Minibinder design against a bacterial RimI-like acetylase

The target was a bacterial ribosomal protein S18 acetylase RimI-like enzyme, or possibly one domain of it: MKPSYHIAPLVYEPEIIAALADLLIETVASGGSVSFMHPLDENTALAFWRSSMNAVIAGERMLLGAFDGAKLIGTVTLLLNCPPNQPHRAEVAKMMVRTDYRGQGVGRALMVAAEAQALQKGKTLITLDTAEEEGAAGLYEALGFERAGMIPDYALKPHGGLSGTIIYYKRLS

The starting design was a 66-residue minibinder: SDEDEDEATMILYVPRTLDKKEVLGEEVKALKKVDPGVEVEKLKPKEDDNADPYYVKLRLRLRFRR

Computed backbone of the complex, before any changes:
């Protein structure tokens, strides 16, 4: 059977930021739509994750990581700073699993952990969007997310060409 | 068939100002609410889980659909 992995909150540490940068670069290179274009330069990836970790310190988001031993194999970001008229909503972004760890339940474990954390923080509505092509729509639907709609030509794919995005939501209460 | 899901260990960082039994109970409720089929088991602490002066680590085994 496959070895188990663990899910933990990520904190501001240089080794974690470096591992996150590697994961982002790998994801972009493999065609993942996470707001960056290929090729993604290392300094840009590091700067993004440092900024994200500053938001964690400010309580505006939570980052979760999945680990096989010491190796970071996946991540998800839970955004907690939705506008004042949406105190009940959180958003999920930057879901990534290393290509050689896909199909092993890592994405589900990250999402279940993120949703449980959101619920504990009083968030009863989770929203996200995922690319129409090569996105994770199947994962979110299996987790009970409902499709709200699709916006065509939403973003460039990392290697060029436009792709739509599918908007999902899940009510936790 | 091969629809059996993996297990994962979830690590919680609980501030020492909070009651860890209460935090654990609320976490288990939240996990079962978001994934009703999940099985949750509290694991024994590892050696360094109580080392930090400001928080304690709790470890939960999650099993997804068997």
């Amino acid at each position: 059977m496959k070895p188990s992995y663990h899910i933990a909150p990520l904190v501001y540490e240089p080794e974690i930021i470096a591992a996150l940068a590697d994961l982002l670069i790998e994801t972009v290179a493999s065609g993942g739509s996470v707001s960056f274009m290929h090729p993604l330069d290392e300094n840009t990836a590091l700067a993004f994750w440092r900024s994200s970790m500053n938001a964690v310190i400010a309580g505006e988001r939570m980052l979760l990581g999945a680990f096989d031993g010491a190796k970071l194999i996946g991540t998800v970001t839970l955004l907690l700073n939705c506008p004042p008229n949406q105190p009940h909503r959180a958003e999920v972004a930057k879901m990534m699993v290393r290509t050689d760890y896909r199909g092993q339940g890592v994405g589900r474990a990250l999402m279940v952990a993120a949703e449980a954390q959101a619920l504990q923080k009083g968030k009863t509505l989770i929203t996200l969007d995922t690319a129409e092509e090569e996105g994770a729509a199947g994962l979110y639907e299996a987790l009970g997310f409902e499709r709200a709609g699709m916006i065509p030509d939403y973003a460039l794919k990392p290697h060029g060409g436009l792709s739509g995005t599918i908007i999902y939501y899940k009510r936790l209460s | 068939s091969d629809e059996d899901e993996d297990e994962a260990t979830m690590i919680l960082y609980v501030p020492r100002t909070l009651d860890k039994k209460e935090v654990l109970g609320e976490e288990v409720k939240a996990l079962k609410k978001v994934d009703p089929g999940v099985e949750v088991e509290k694991l024994k602490p590892k050696e360094d889980d109580n080392a930090d002066p400001y928080y304690v680590k709790l470890r939960l085994r999650l099993r997804f659909r068997r």

The site combined the target's N-terminal strand, around H6 to P9, with the helix running from R108 to Q120 and a few C-terminal residues. The binder's first strand paired with the target strand through backbone hydrogen bonds, while its first helix and third strand lay against the target helix. All structures and outcomes here were computed, and none was measured in a lab. A script chose the replacements, and each step was compared with the parent sequence, meaning the best design up to that point.

Step 1. F64→Y changed a residue in the binder's third strand whose ring had packed against target R108, A109 and V112. In the prediction, it amounted to a large downgrade to binding, and the starting design remained the parent. The tyrosine still reached R108 and V112 but no longer A109. Since it differs from phenylalanine only by a hydroxyl, this patch probably had little room for the extra atom or no good partner for a polar group.

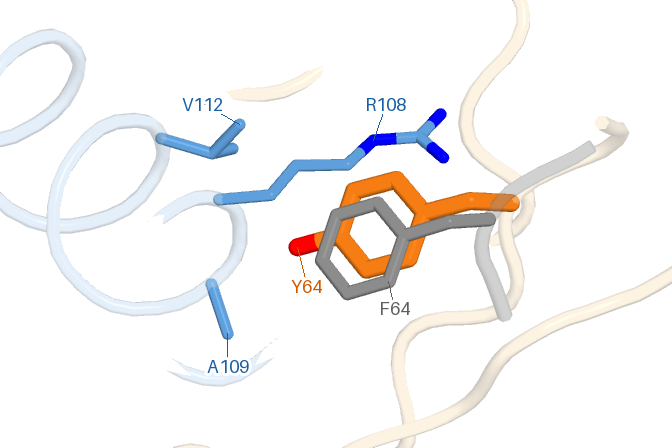
F64→Y beside target R108, A109 and V112, with the old side chain in gray, the new one in orange and target residues in blue. These views use one predicted model apiece and draw its polar contacts as dashes; the text counts only contacts that most of the models share.

Step 2. E27→N fell in the binder's first helix, where the glutamate had hydrogen-bonded to target Q120. Predicted binding improved, and the replacement was carried forward. The asparagine kept the bond to Q120 and also bonded to target Q117. A short, neutral amide can both donate and accept hydrogen bonds, which likely suited these neighboring glutamines better than a longer carboxylate that can only accept.

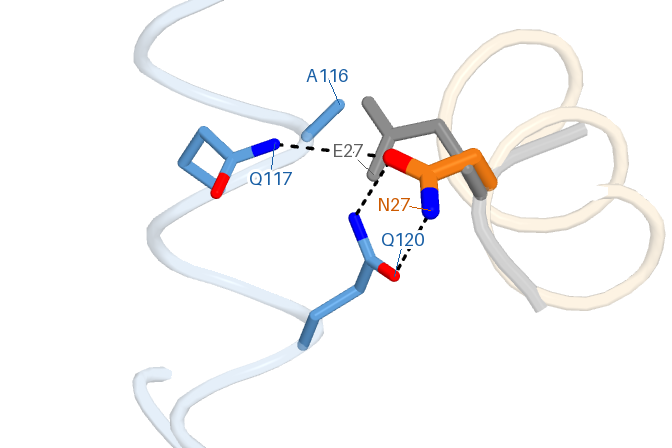
E27→N with target A116, Q117 and Q120.

Step 3. Y13→P + L18→K changed a first-strand tyrosine that had rested on target P9 and a loop leucine with no lasting target contact. The pair was a predicted improvement over the parent sequence, and both were kept. The new proline also rested on P9, and K18 stayed clear of the target. Nearby, binder L12 came to pack on P9, while binder I11 lost touch with target A8. Proline may have settled the end of the strand, and lysine may have suited an exposed loop, but neither was tested alone.

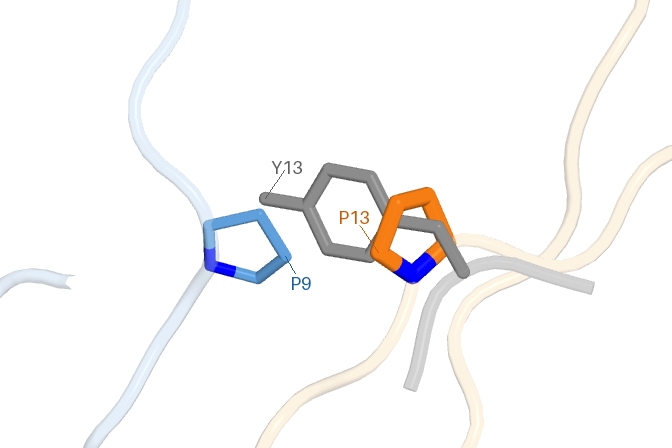
Y13→P next to target P9.

Step 4. N27→I + F64→L replaced the binder's amide bonded to target Q117 and Q120 and its ring lying on R108, A109 and V112. The model treated this as a large downgrade to binding, and the parent stood. I27 only grazed Q120, and L64 only grazed R108. The third strand appeared to shift: binder L62 now packed on R108 and A109, and R63 took over the backbone hydrogen bond to R108 from R65. Binder A30 also left Q120. Isoleucine cannot hydrogen-bond through its side chain and leucine offers less surface than a ring, so either could have contributed.

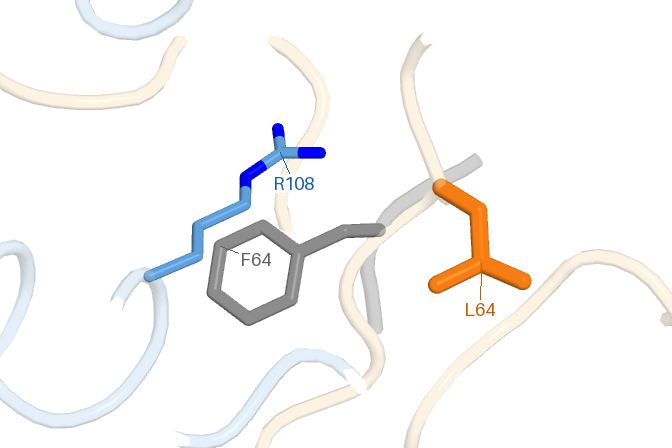
F64→L near target R108, with the old binder laid onto the new pose.

Step 5. L12→S + K33→L altered the binder's strand leucine on target P9 and its helix lysine on target L119. Computed binding suffered, and neither replacement was kept. L33 still packed on L119, but S12 made no steady contact, and binder N27 lost its hydrogen bonds to Q117 and Q120. A small polar residue at 12 may have loosened the packing that held N27 in place, although this step could not separate the two changes.

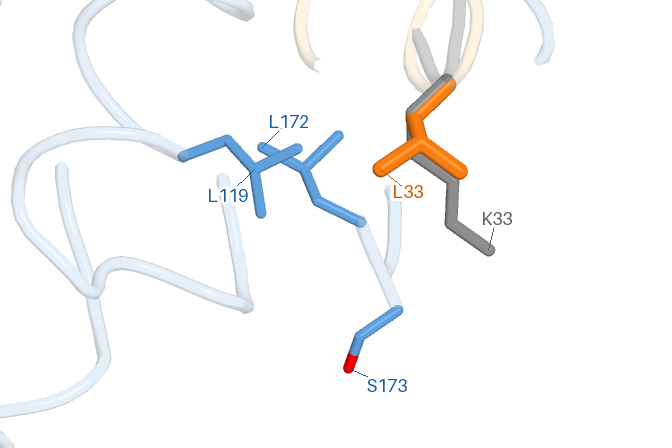
K33→L with target L119, L172 and S173.

Step 6. Y54→D changed a binder loop residue that had no regular contact with the target. In terms of predicted binding, it was neither a gain nor a loss, so the parent was retained. The aspartate made no steady contact either. Even an exchange of an aromatic ring for a negative charge seemed to matter little this far from the site.

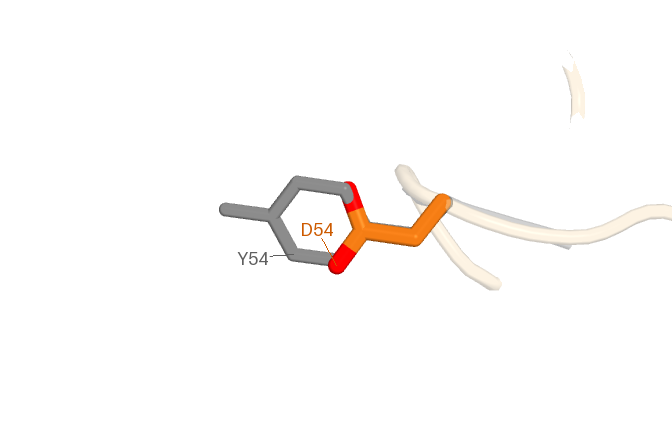
Y54→D, with no target residue close enough to be drawn.

Step 7. L12→E replaced only the binder leucine that packed on target P9. It came out as a downgrade to predicted binding and was dropped. The glutamate left P9 and just brushed target Q117, while binder N27 lost its hydrogen bond to Q117. With no other replacement involved, the loss could be traced to position 12. As with serine, a polar side chain probably failed to supply the nonpolar packing that supported the neighboring hydrogen bonds.

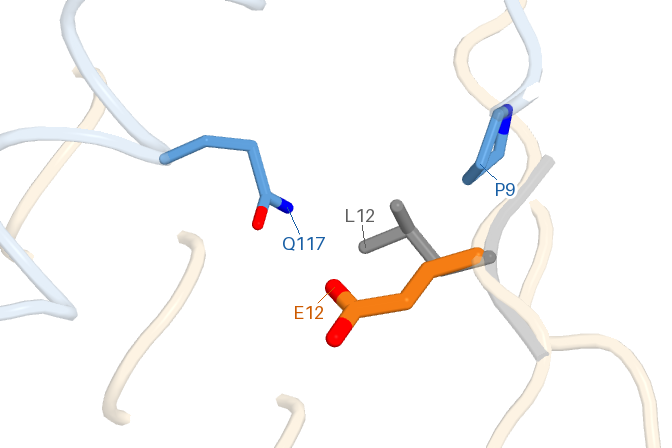
L12→E with target P9 and Q117.

Step 8. E5→V + R59→Y changed a first-strand residue with a backbone hydrogen bond to target K2 and a third-strand residue that did not engage the target. Modelled binding was essentially unaffected, and the parent stayed. V5 kept the bond to K2, as a contact made through the backbone can survive a change of side chain. Y59 found no lasting partner on the target.

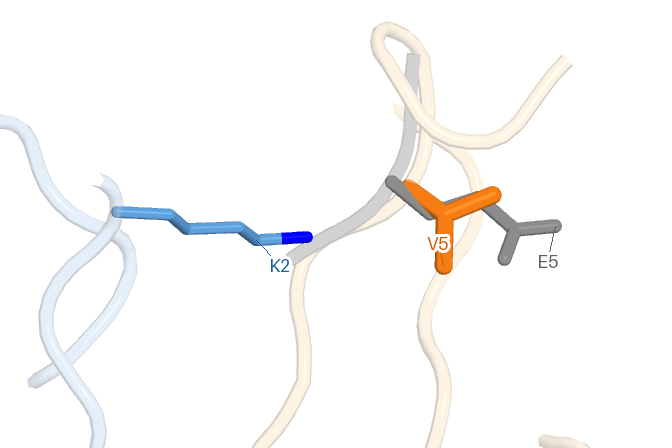
E5→V beside target K2.

Step 9. L58→G removed a side chain in the binder's third strand that had no steady target contact. Predicted binding was about level with the parent sequence, which was kept. The glycine made no contact either, but binder D6 gained a salt bridge to target K2 and binder L12 slipped off target P9. These shifts may have offset each other, or both may have been minor. Glycine generally destabilizes strands, so this outcome was no assurance about folding.

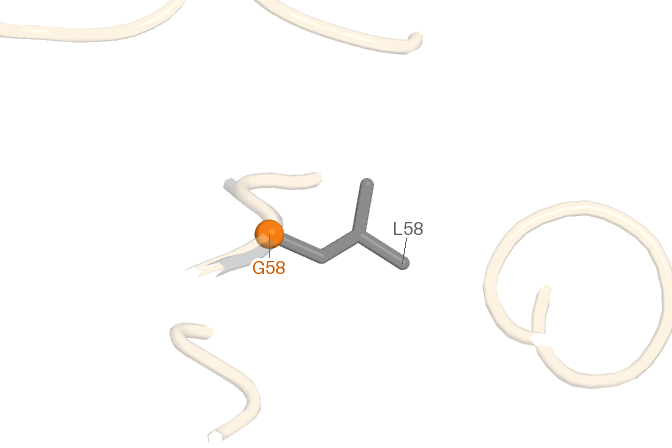
L58→G, with no target residue near enough to appear.

Step 10. E5→V + Y54→D combined replacements at the binder residue whose backbone bonded to target K2 and at the loop tyrosine away from the site. Together they were neutral for predicted binding and were not adopted. The backbone bond persisted and D54 remained out of contact. Binder L12 again lost its packing on P9 at no clear cost, suggesting that the leucine's value went beyond that particular contact.

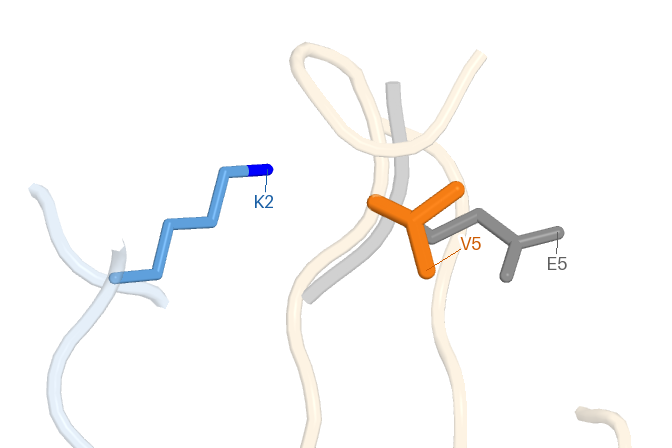
E5→V, made here together with Y54→D, beside target K2.

Step 11. E5→D + P13→R changed the binder residues that had bonded to target K2 and packed on target P9, respectively. Computed binding hardly moved, and the parent was unchanged. D5 only skimmed K2, while R13 packed on target V11 instead of P9. Binder I11 regained target A8 as L12 came off P9. This end of the strand seemed able to trade one contact for another.

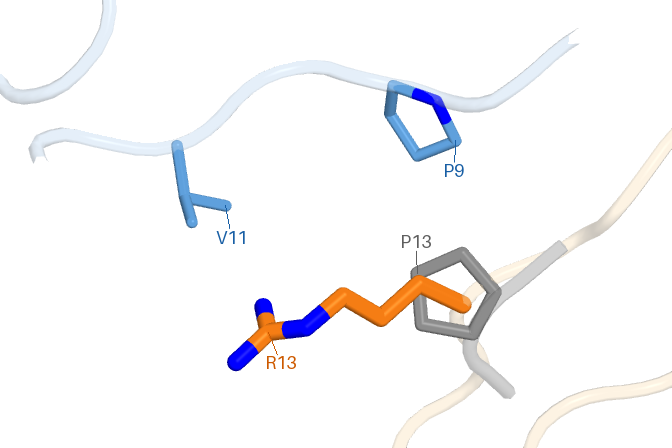
P13→R with target P9 and V11.

Step 12. D2→K + D35→N replaced a binder loop aspartate that barely reached target K2 and another that formed a salt bridge with target R108 and packed on V112. Relative to the parent sequence, this was neither a predicted gain nor a loss, and it was set aside. The new lysine remained marginal. N35 kept the V112 packing without the salt bridge, binder V34 picked up target L119, and binder L12 left P9. The charge pair appeared dispensable here, perhaps because water already screened it.

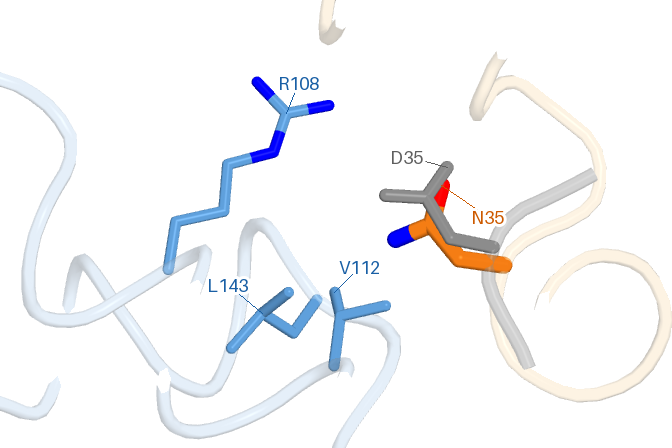
D35→N with target R108, V112 and L143.

Step 13. D6→G + R65→N changed a first-strand residue lying on target G105 and a third-strand residue whose backbone bonded to target R108. The prediction made this a neutral change for binding, so the parent carried on. G6 had only glancing contact with target K2 and Y5, N65 scarcely touched R108, and binder L12 again left P9. The contacts did not explain why these losses cost so little, though they may simply have been peripheral.

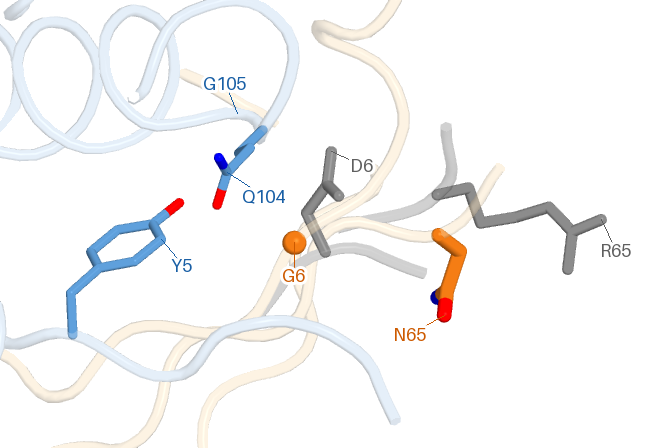
D6→G + R65→N, with target Y5, Q104 and G105 drawn.

Step 14. P13→V + K33→V altered the binder residues packed on target P9 and L119. Predicted binding was unaffected overall, and neither was taken forward. Each valine kept its predecessor's partner, while binder I11 regained target A8 and L12 lost P9. Taken with the arginine in step 11, this suggested that position 13 did not strictly need proline. Position 33 seemed to need only some aliphatic surface against L119.

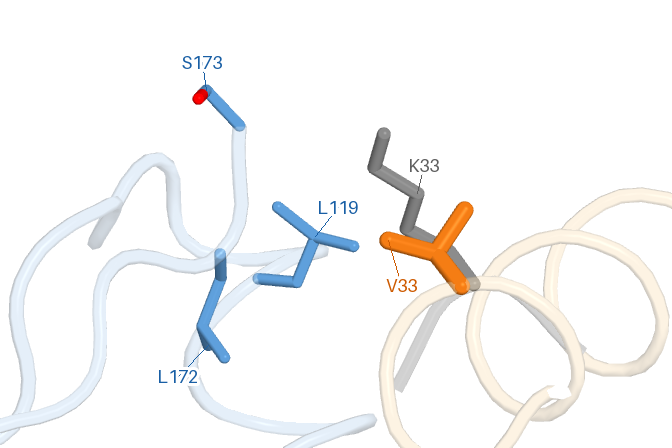
K33→V with target L119, L172 and S173.

Step 15. L12→N + L31→M replaced the binder leucines on target P9 and A116. In terms of modelled binding, this was a large step backward from the parent sequence, which was retained. N12 barely reached Q117, and M31 packed on V112 instead of A116. Binder N27 lost its bonds to Q117 and Q120, and V34 lost target L172. New contacts from binder D6 to target Q104 and binder M10 to target I7 evidently did not compensate. The result fitted the earlier polar replacements at 12, but methionine may have added to it by shifting the helix.

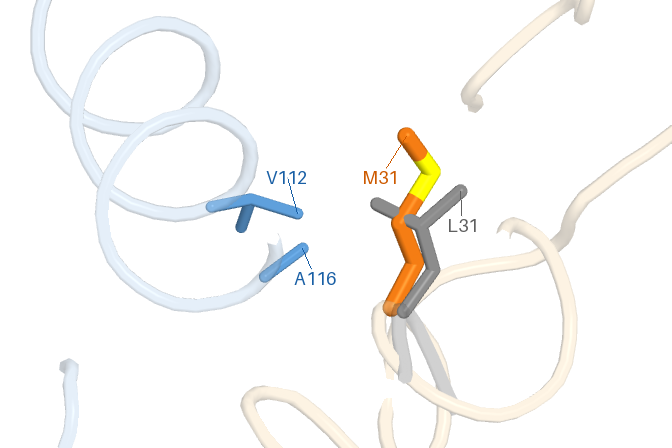
L31→M with target V112 and A116.

Step 16. K33→R changed the binder's helix lysine that lay against target L119. It proved a neutral replacement for predicted binding and was not kept. The arginine still packed on L119 and added a hydrogen bond to the backbone of target L172. That bond, near the target's C-terminus, may have been too exposed to add much.

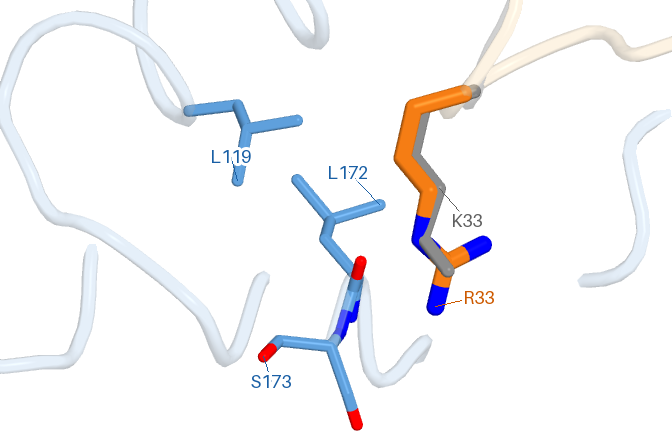
K33→R with target L119, L172 and S173.

The best design overall came from step 3 and carried Y13→P + L18→K + E27→N. It was predicted to bind better than the start, with a confidently modelled interface.

Its sequence was: SDEDEDEATMILPVPRTKDKKEVLGENVKALKKVDPGVEVEKLKPKEDDNADPYYVKLRLRLRFRR

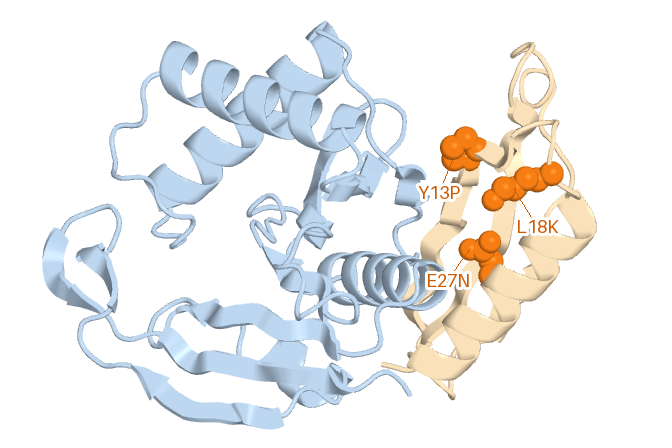
The whole final complex, with the target in pale blue, the binder in pale orange and the side chains that differ from the start as orange spheres.

For this target, the predictions favored phenylalanine at binder position 64 against target R108, A109 and V112, a short amide at 27 facing Q117 and Q120, and leucine at 12 near P9 and Q117. Around these, the best design paired binder T9 and I11 with the backbone of the target strand and set M10, A30, L31 and V34 against the target helix from V112 to Q120. Of those supporting residues only L31 was varied, and never alone.

The predictions disfavored tyrosine at 64 and polar side chains at 12, each of which was accompanied by loss of the bond between binder N27 and target Q117. They also disfavored N27→I + F64→L as a pair. Binder positions 2, 5, 6, 13, 33, 35, 54, 58, 59 and 65 accepted at least one replacement with little predicted effect, and new salt bridges or hydrogen bonds at the rim brought no clear gain.